Antibody Fv design against a Bacillales RelE/ParE family toxin

The surface covered by the binder was a largely polar helical face and the adjoining strands, with hydrophobic side chains between them. It belonged to a RelE/ParE family toxin from a type II toxin-antitoxin system of Bacillales. All structures were predicted, and each effect on binding was a computational judgment of the modelled interface, not a measurement.

Target sequence: MPEYKVKIRKPAAKYYEKLPAKLKNKVKDVINQLRENPYAIPNVKPLEGSEHDDFRIRIGSLRLLYRIQNNTLIIIVLDLGPRGDIYK

Starting Fv: VH: QVQLVQSGAEVKKPGASVKVSCKAFGYTFTAYRMHWVRQAPGQGLEWVGWIRPSDGGTNYAQKFQGRVTMTRDTSISTAYMELSRLRSDDTAVYYCARLDFLANALDIWGQGTMVTVSS VL: DIQMTQSPSSVSASVGDRVTIACRASESVDDYLNWYQQRPGKAPQLLIYAASNLESGVPSRFSGSGSGTDFTLTINSLQPEDFATYYCQQNYRTPVTFGGGTKLEIK

In silico complex, binder last:
């Protein structure tokens, strides 16, 4: 119901822009789904931190960390996740 | 390939209605809002409204309230814009464009549908 | 409603020139300001988002700057394919509004 704004932290934006087109499109789809309903995506795990609503989700081999604050979806980190690190 | 493909050109008389379609390819249709923007010949871009494909919610520019209806069919990834009680100043190219919330911008546009309203 | 004012409405320039186009919002739009390029007979294409970020595939000769109410699109070293109409657009709040456009013509 409330319209969430989206902001992306600079390191995450830089990582996103360097992604191959196929992965970039997958990340874009996930972020747009989160904007529509940040609580609807399955297997989302909250991170610790009582002052912030921080969450993580996997996108293939990538990890996305985000925060929900003041009707804003803040993209904090986008990088290779633990599973991707293991196989490289 | 991510793209939007619109229905063909229409010629209508004043008082009629037109329904333009916009089919989405290569992305999750329900994740993005679909905007409609028109451009009269030789003129700039004018926002008509948007539809949220996930639940069918809409937001129309005040100028079009009561004359425009936006719908979608998620089973075929298609958005529609219907404009009723047409008049000559509705002559324009009508574009669909998807909103990318990461960019907060219209990142993919359809090719446009020319609607001509003449007697 | 947030009015978007572009200047100039048209500009004549030569290949290799540097061109600057201004866009002013009637109230702050933060960095929710986008630029679109429209070549004759074609649909608009996203050029710059969030005031200063180049969309994928856009040449580095394009740049954007500004925040709040005053924004600038700059094209360094114009190429023949850059002769088009450019629109700014705010998506800070509905209704979505566009500037009136700037037509860039070959001299």
């Amino acid at each position: 119901m409330p319209e969430y704004k989206v902001k992306i932290r600079k390191p995450a934006a830089k990582y996103y822009e360097k992604l191959p087109a196929k992965l970039k499109n997958k990340v874009k789809d996930v972020i747009n789904q989160l904007r529509e309903n940040p609580y609807a995506i399955p297997n989302v795990k909250p991170l610790e931190g009582s002052e912030h609503d921080d969450f993580r989700i996997r996108i293939g081999s990538l990890r996305l960390l985000y925060r929900i604050q003041n009707n804003t979806l803040i993209i904090i980190v986008l990088d290779l996740g633990p599973r991707g690190d293991i196989y490289k | 390939q991510v793209q939007l493909v619109q229905s063909g050109a229409e010629v209508k008389k004043p008082g009629a209605s037109v329904k333009v379609s916009c089919k989405a390819f290569g992305y999750t249709f329900t994740a993005y809002r679909m905007h409609w923007v028109r451009q009269a010949p030789g003129q700039g871009l004018e926002w008509v409204g948007w539809i949220r494909p996930s639940d069918g919610g809409t937001n129309y520019a005040q100028k079009f309230q009561g004359r425009v209806t936006m719908t979608r069919d998620t089973s075929i990834s298609t958005a529609y814009m219907e404009l009723s009680r047409l008049r000559s100043d509705d002559t324009a190219v009508y574009y669909c464009a998807r909103l990318d919330f990461l960019a907060n911008a219209l990142d993919i546009w359809g090719q446009g549908t020319m609607v001509t309203v003449s007697s | 409603d947030i009015q978007m004012t572009q200047s100039p409405s048209s500009v004549s320039a030569s290949v290799g020139d540097r061109v600057t186009i201004a866009c002013r919002a009637s109230e702050s739009v933060d960095d929710y300001l986008n630029w679109y390029q429209q070549r004759p007979g074609k649909a608009p294409q996203l050029l710059i988002y969030a005031a200063s970020n180049l969309e994928s595939g856009v040449p580095s000769r394009f740049s954007g700057s500004g925040s709040g109410t005053d924004f600038t699109l700059t094209i360094n070293s114009l190429q023949p394919e850059d002769f088009a109409t450019y629109y700014c657009q705010q998506n800070y709040r509905t209704p979505v509004t566009f500037g009136g456009g700037t037509k860039l013509e070959i001299k």

Residues are numbered sequentially along each chain, not by an antibody scheme. At the start, heavy-chain CDR-H1 lay against target Asp29, Asn32 and Gln33, while CDR-H3 formed salt bridges to target Lys28 and reached target Ile8, Tyr16 and Ile31. Each variant was compared with its parent, the best design up to that point.

Light-chain Y32F was predicted to diminish binding. This CDR-L1 tyrosine had no stable contact with the target, and the variant could not be placed reliably, so the contacts did not explain why removing the hydroxyl mattered.

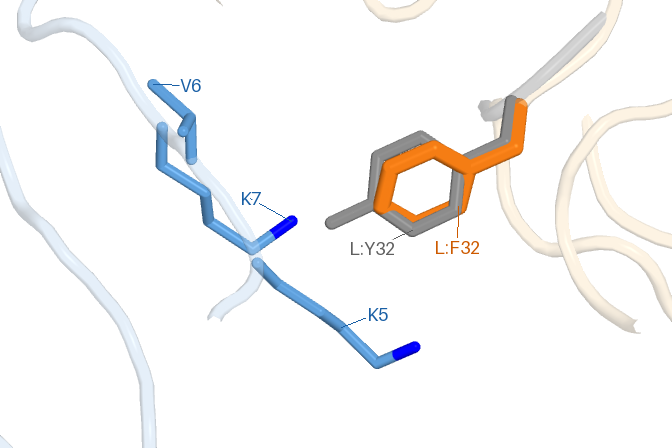
Light-chain Y32F overlaid on the parent's pose, with the old side chain gray, the new one orange and target Lys5, Val6 and Lys7 blue. Each close-up shows one of several predicted models, with close polar atoms joined by dashes; only those that persist from model to model count as bonds in the text.

With heavy-chain Y32W, predicted affinity fell sharply. The CDR-H1 tyrosine had rested against target Lys28, Asp29 and Asn32, hydrogen bonding to both the side chain and backbone of Asp29. The variant had no dependable pose, but a bulkier ring without the hydroxyl probably could not reproduce that fit.

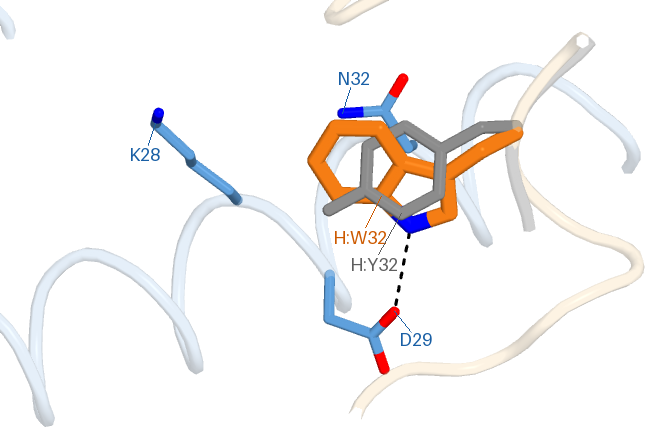
Heavy-chain Y32W beside target Lys28, Asp29 and Asn32.

Heavy-chain A31Q was expected to reduce affinity greatly. The alanine, also in CDR-H1, had sat against target Asn32 and Gln33. A flexible polar side chain may have been hard to settle there, although the modelled complex was too uncertain to show this.

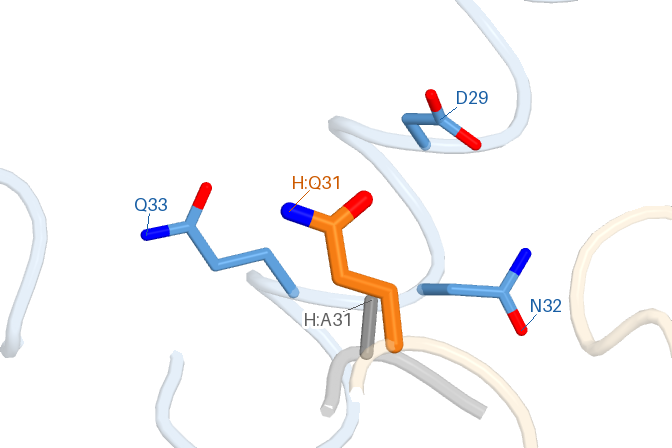
Heavy-chain A31Q with target Asp29, Asn32 and Gln33.

Heavy-chain F101N brought a large fall in predicted affinity. In the parent, this CDR-H3 residue hydrogen bonded through its backbone to target Asn32 and leaned on target Arg35. Asparagine may have given up the ring's packing without a suitable replacement, but its own contacts could not be established.

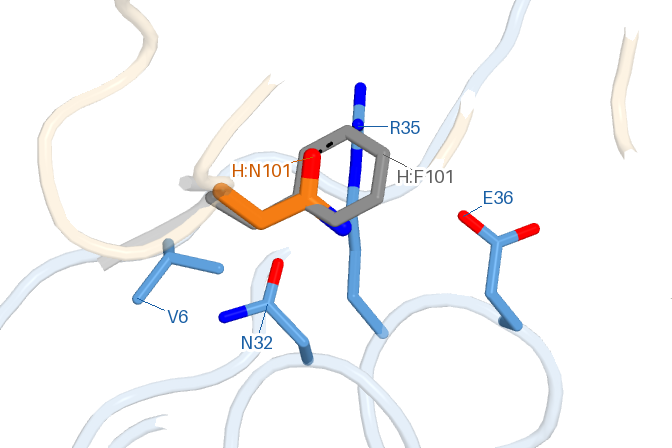
Heavy-chain F101N with target Val6, Asn32, Arg35 and Glu36.

Heavy-chain Y32N was predicted to diminish binding severely. No reliable pose emerged. Asparagine can form hydrogen bonds, but it was probably too short to match tyrosine's bonds to target Asp29 while also covering target Lys28 and Asn32.

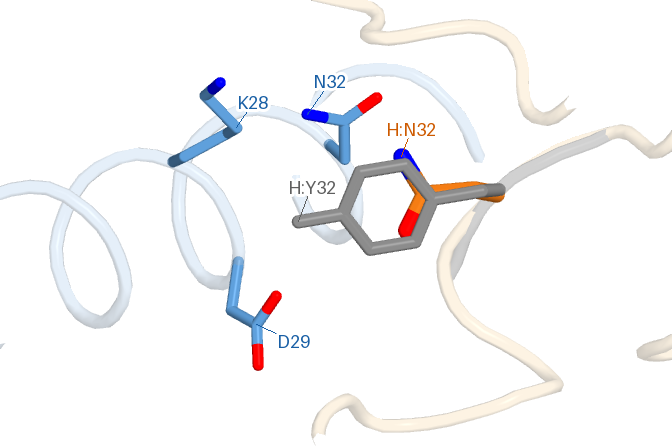
Heavy-chain Y32N overlaid on the parent's pose, near target Lys28, Asp29 and Asn32.

For heavy-chain A31S, predicted affinity fell, though less than with glutamine. The mutation added only a hydroxyl where alanine had met target Asn32 and Gln33, yet the binding geometry became uncertain. Both results at this position suggested that added polarity alone was unhelpful.

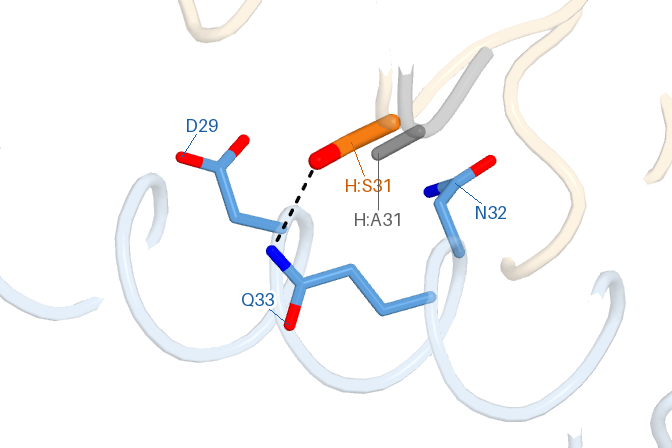
Heavy-chain A31S beside target Asp29, Asn32 and Gln33.

Heavy-chain R98K was expected to reduce affinity substantially. The arginine, at the base of CDR-H3, lay near the like charge of target Lys28, and the lysine variant lacked a trustworthy pose. These contacts did not account for the loss, and arginine may instead have supported the loop's shape.

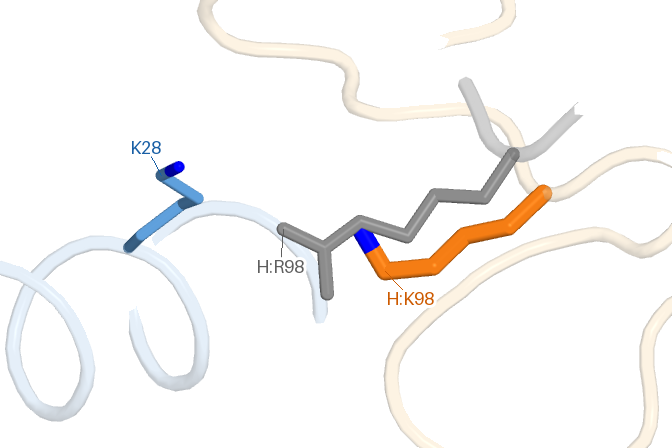
Heavy-chain R98K near target Lys28.

Heavy-chain F101S was predicted to boost binding, and this variant replaced the starting design as the parent. Serine kept the backbone hydrogen bond to target Asn32, added hydrogen bonds to target Asn32 and Arg35, and fitted against both. Elsewhere, the backbone of light-chain Tyr92 gained a bond to target Lys5, while heavy-chain Thr28 lost its backbone bond to target Asp29 and heavy-chain Ala31 eased away from target Asn32. Since asparagine had fared badly here, the benefit probably depended on the small size and placement of the hydroxyl more than on polarity in general.

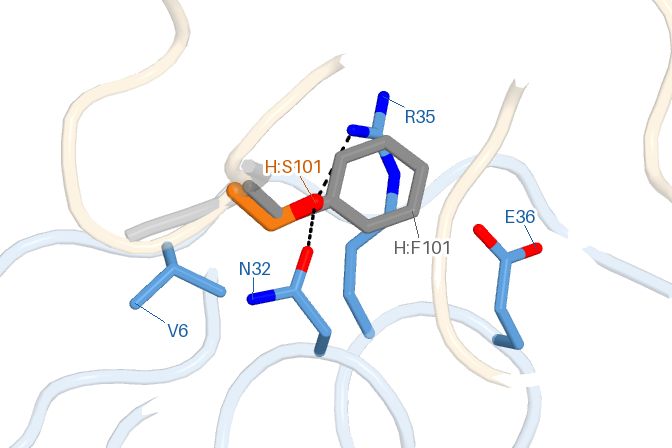
Heavy-chain F101S with target Val6, Asn32, Arg35 and Glu36.

With heavy-chain Y32R, predicted affinity fell steeply. Tyrosine's packing and its bonds to target Asp29 gave way to a poorly defined complex. Arginine could in principle pair with that aspartate, but it would also bring positive charge near target Lys28. Like tryptophan and asparagine, it seemed unable to stand in for a ring tipped with a hydroxyl.

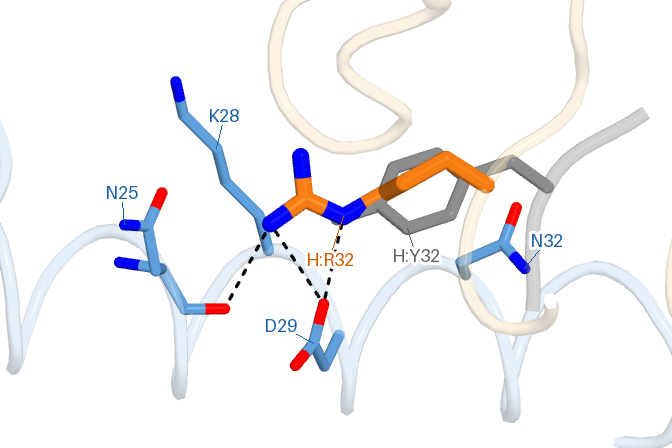
Heavy-chain Y32R with target Asn25, Lys28, Asp29 and Asn32.

Light-chain D30E left predicted affinity about the same and was not kept. The CDR-L1 aspartate had formed a salt bridge with target Lys7, whereas the longer glutamate only grazed it. A new hydrogen bond from light-chain Tyr32 to that lysine may have offset the loss.

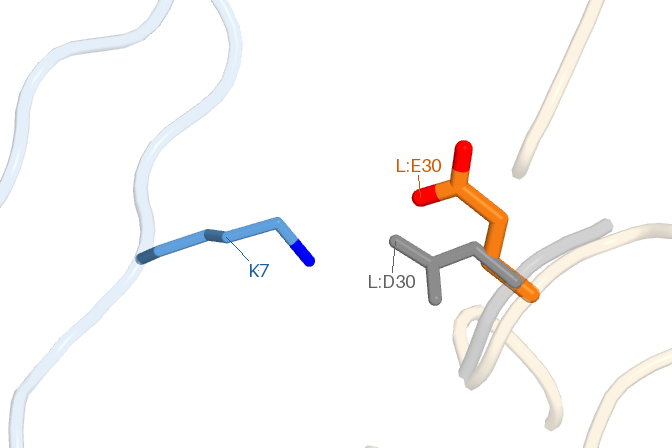
Light-chain D30E beside target Lys7.

Heavy-chain R33N was expected to reduce affinity greatly. The CDR-H1 arginine had formed salt bridges with target Glu3 and Glu36, despite lying near target Arg35. Asparagine hydrogen bonded to target Glu3 and Arg35 instead. Target Glu36 also lost its salt bridge with heavy-chain Arg52 and gained a hydrogen bond from heavy-chain Ser54. Neutral partners apparently could not replace charge pairing at this acidic patch, even with the like-charge contact removed.

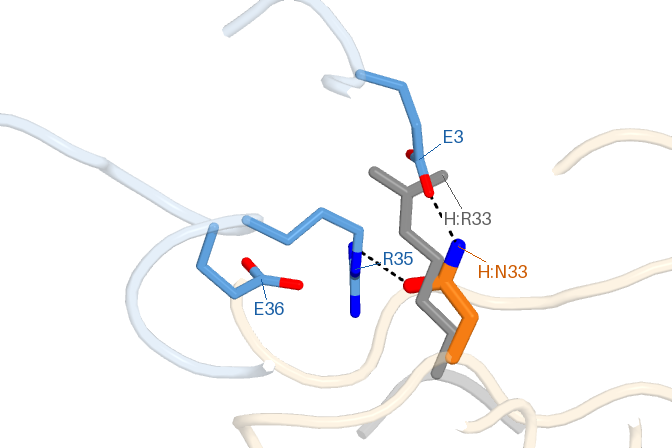
Heavy-chain R33N with target Glu3, Arg35 and Glu36.

With heavy-chain L102F, predicted affinity rose, and the mutation was carried forward. In the parent, this CDR-H3 leucine touched target Tyr16 and Ile31. Phenylalanine held those contacts and also reached target Ile8, probably filling the hydrophobic patch between helices and strand more completely.

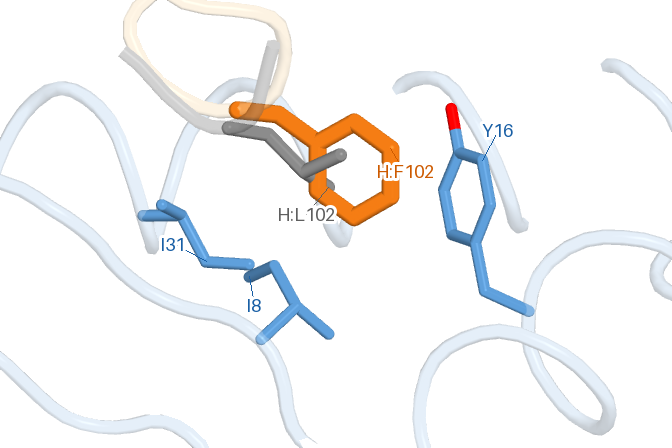
Heavy-chain L102F with target Ile8, Tyr16 and Ile31.

Heavy-chain A31Y was expected to enhance affinity, and the variant became the parent. Alanine had by then only brushed target Asp29, Asn32 and Gln33, whereas tyrosine lay against Asp29 and Gln33. Heavy-chain Phe102 also gained contact with target Ile75, although heavy-chain Thr28 lost its hydrogen bond to target Asp29 and heavy-chain Arg33 lost its packing against target Glu36. A broad ring may have covered the helix in a way that glutamine and serine could not, though those were tried in an earlier parent.

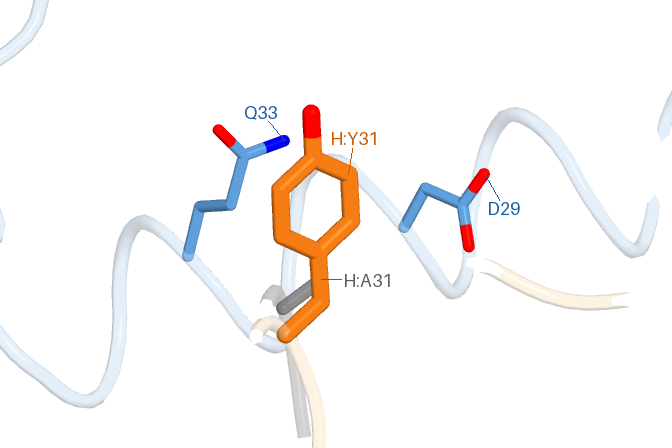
Heavy-chain A31Y beside target Asp29 and Gln33.

Heavy-chain Y31F made little difference to predicted affinity, so tyrosine stayed. Phenylalanine covered the same target residues, Asp29 and Gln33, suggesting that the ring mattered more than the hydroxyl. A hydrogen bond between light-chain Tyr49 and target Glu17 disappeared without evident cost.

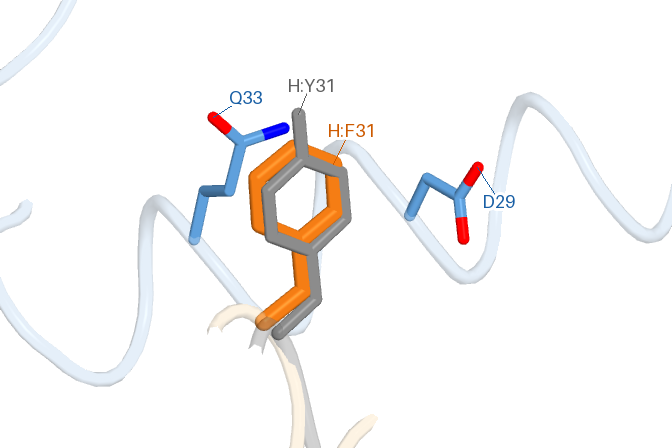
Heavy-chain Y31F beside target Asp29 and Gln33.

Light-chain Y32G was predicted to diminish binding and was dropped. In this parent, the tyrosine rested on target Lys5 and hydrogen bonded to the backbone of target Val6, while glycine made no lasting contact. Heavy-chain Phe102 lost touch with target Ile75, although heavy-chain Arg33 regained its packing against target Glu36. Removing the side chain probably loosened the light chain's hold on the strand.

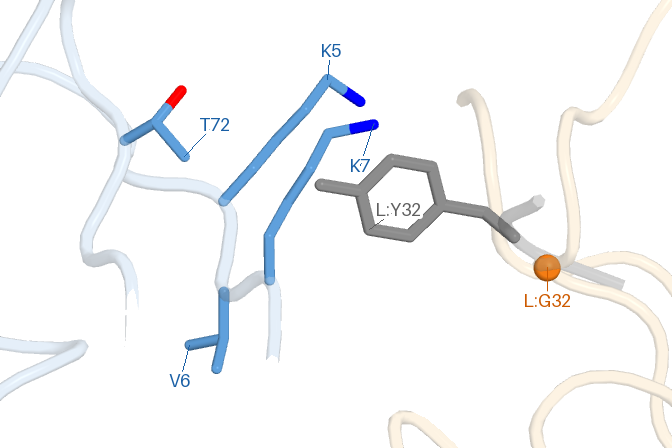
Light-chain Y32G with target Lys5, Val6, Lys7 and Thr72.

The best design combined heavy-chain A31Y, F101S and L102F with an unchanged light chain. Its interface was modelled with confidence, and its predicted binding was far better than that of the starting Fv.

Final Fv: VH: QVQLVQSGAEVKKPGASVKVSCKAFGYTFTYYRMHWVRQAPGQGLEWVGWIRPSDGGTNYAQKFQGRVTMTRDTSISTAYMELSRLRSDDTAVYYCARLDSFANALDIWGQGTMVTVSS VL: DIQMTQSPSSVSASVGDRVTIACRASESVDDYLNWYQQRPGKAPQLLIYAASNLESGVPSRFSGSGSGTDFTLTINSLQPEDFATYYCQQNYRTPVTFGGGTKLEIK

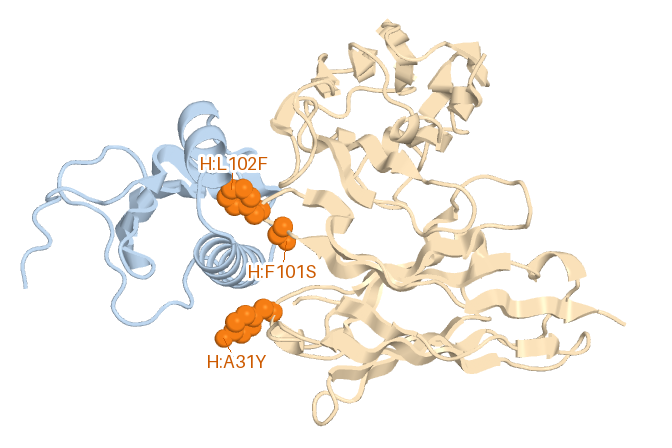
The final complex, with the target pale blue, the binder pale orange and the side chains that differ from the start as orange spheres.

Overall, the predictions favored a CDR-H3 with serine at heavy-chain 101, bonded to target Asn32 and Arg35, and phenylalanine at heavy-chain 102, against target Ile8, Tyr16, Val27, Ile31 and Ile75. Around target Asp29, they favored an aromatic ring at heavy-chain 31 and specifically tyrosine at heavy-chain 32. Tyrosine was also preferred at light-chain 32, beside the target strand.

Complementary charges surrounded these contacts. Heavy-chain Arg33 paired with target Glu3 and Glu36, and either acidic residue was tolerated at light-chain 30, near target Lys7. Heavy-chain Asp100 and Asp107 paired with target Lys28, though neither was varied. The predictions argued against replacing either chain's Tyr32 or heavy-chain Arg33, and against swapping heavy-chain Arg98 even for lysine. They also disfavored glutamine or serine at heavy-chain 31 and asparagine at heavy-chain 101, despite the polar surface those positions faced.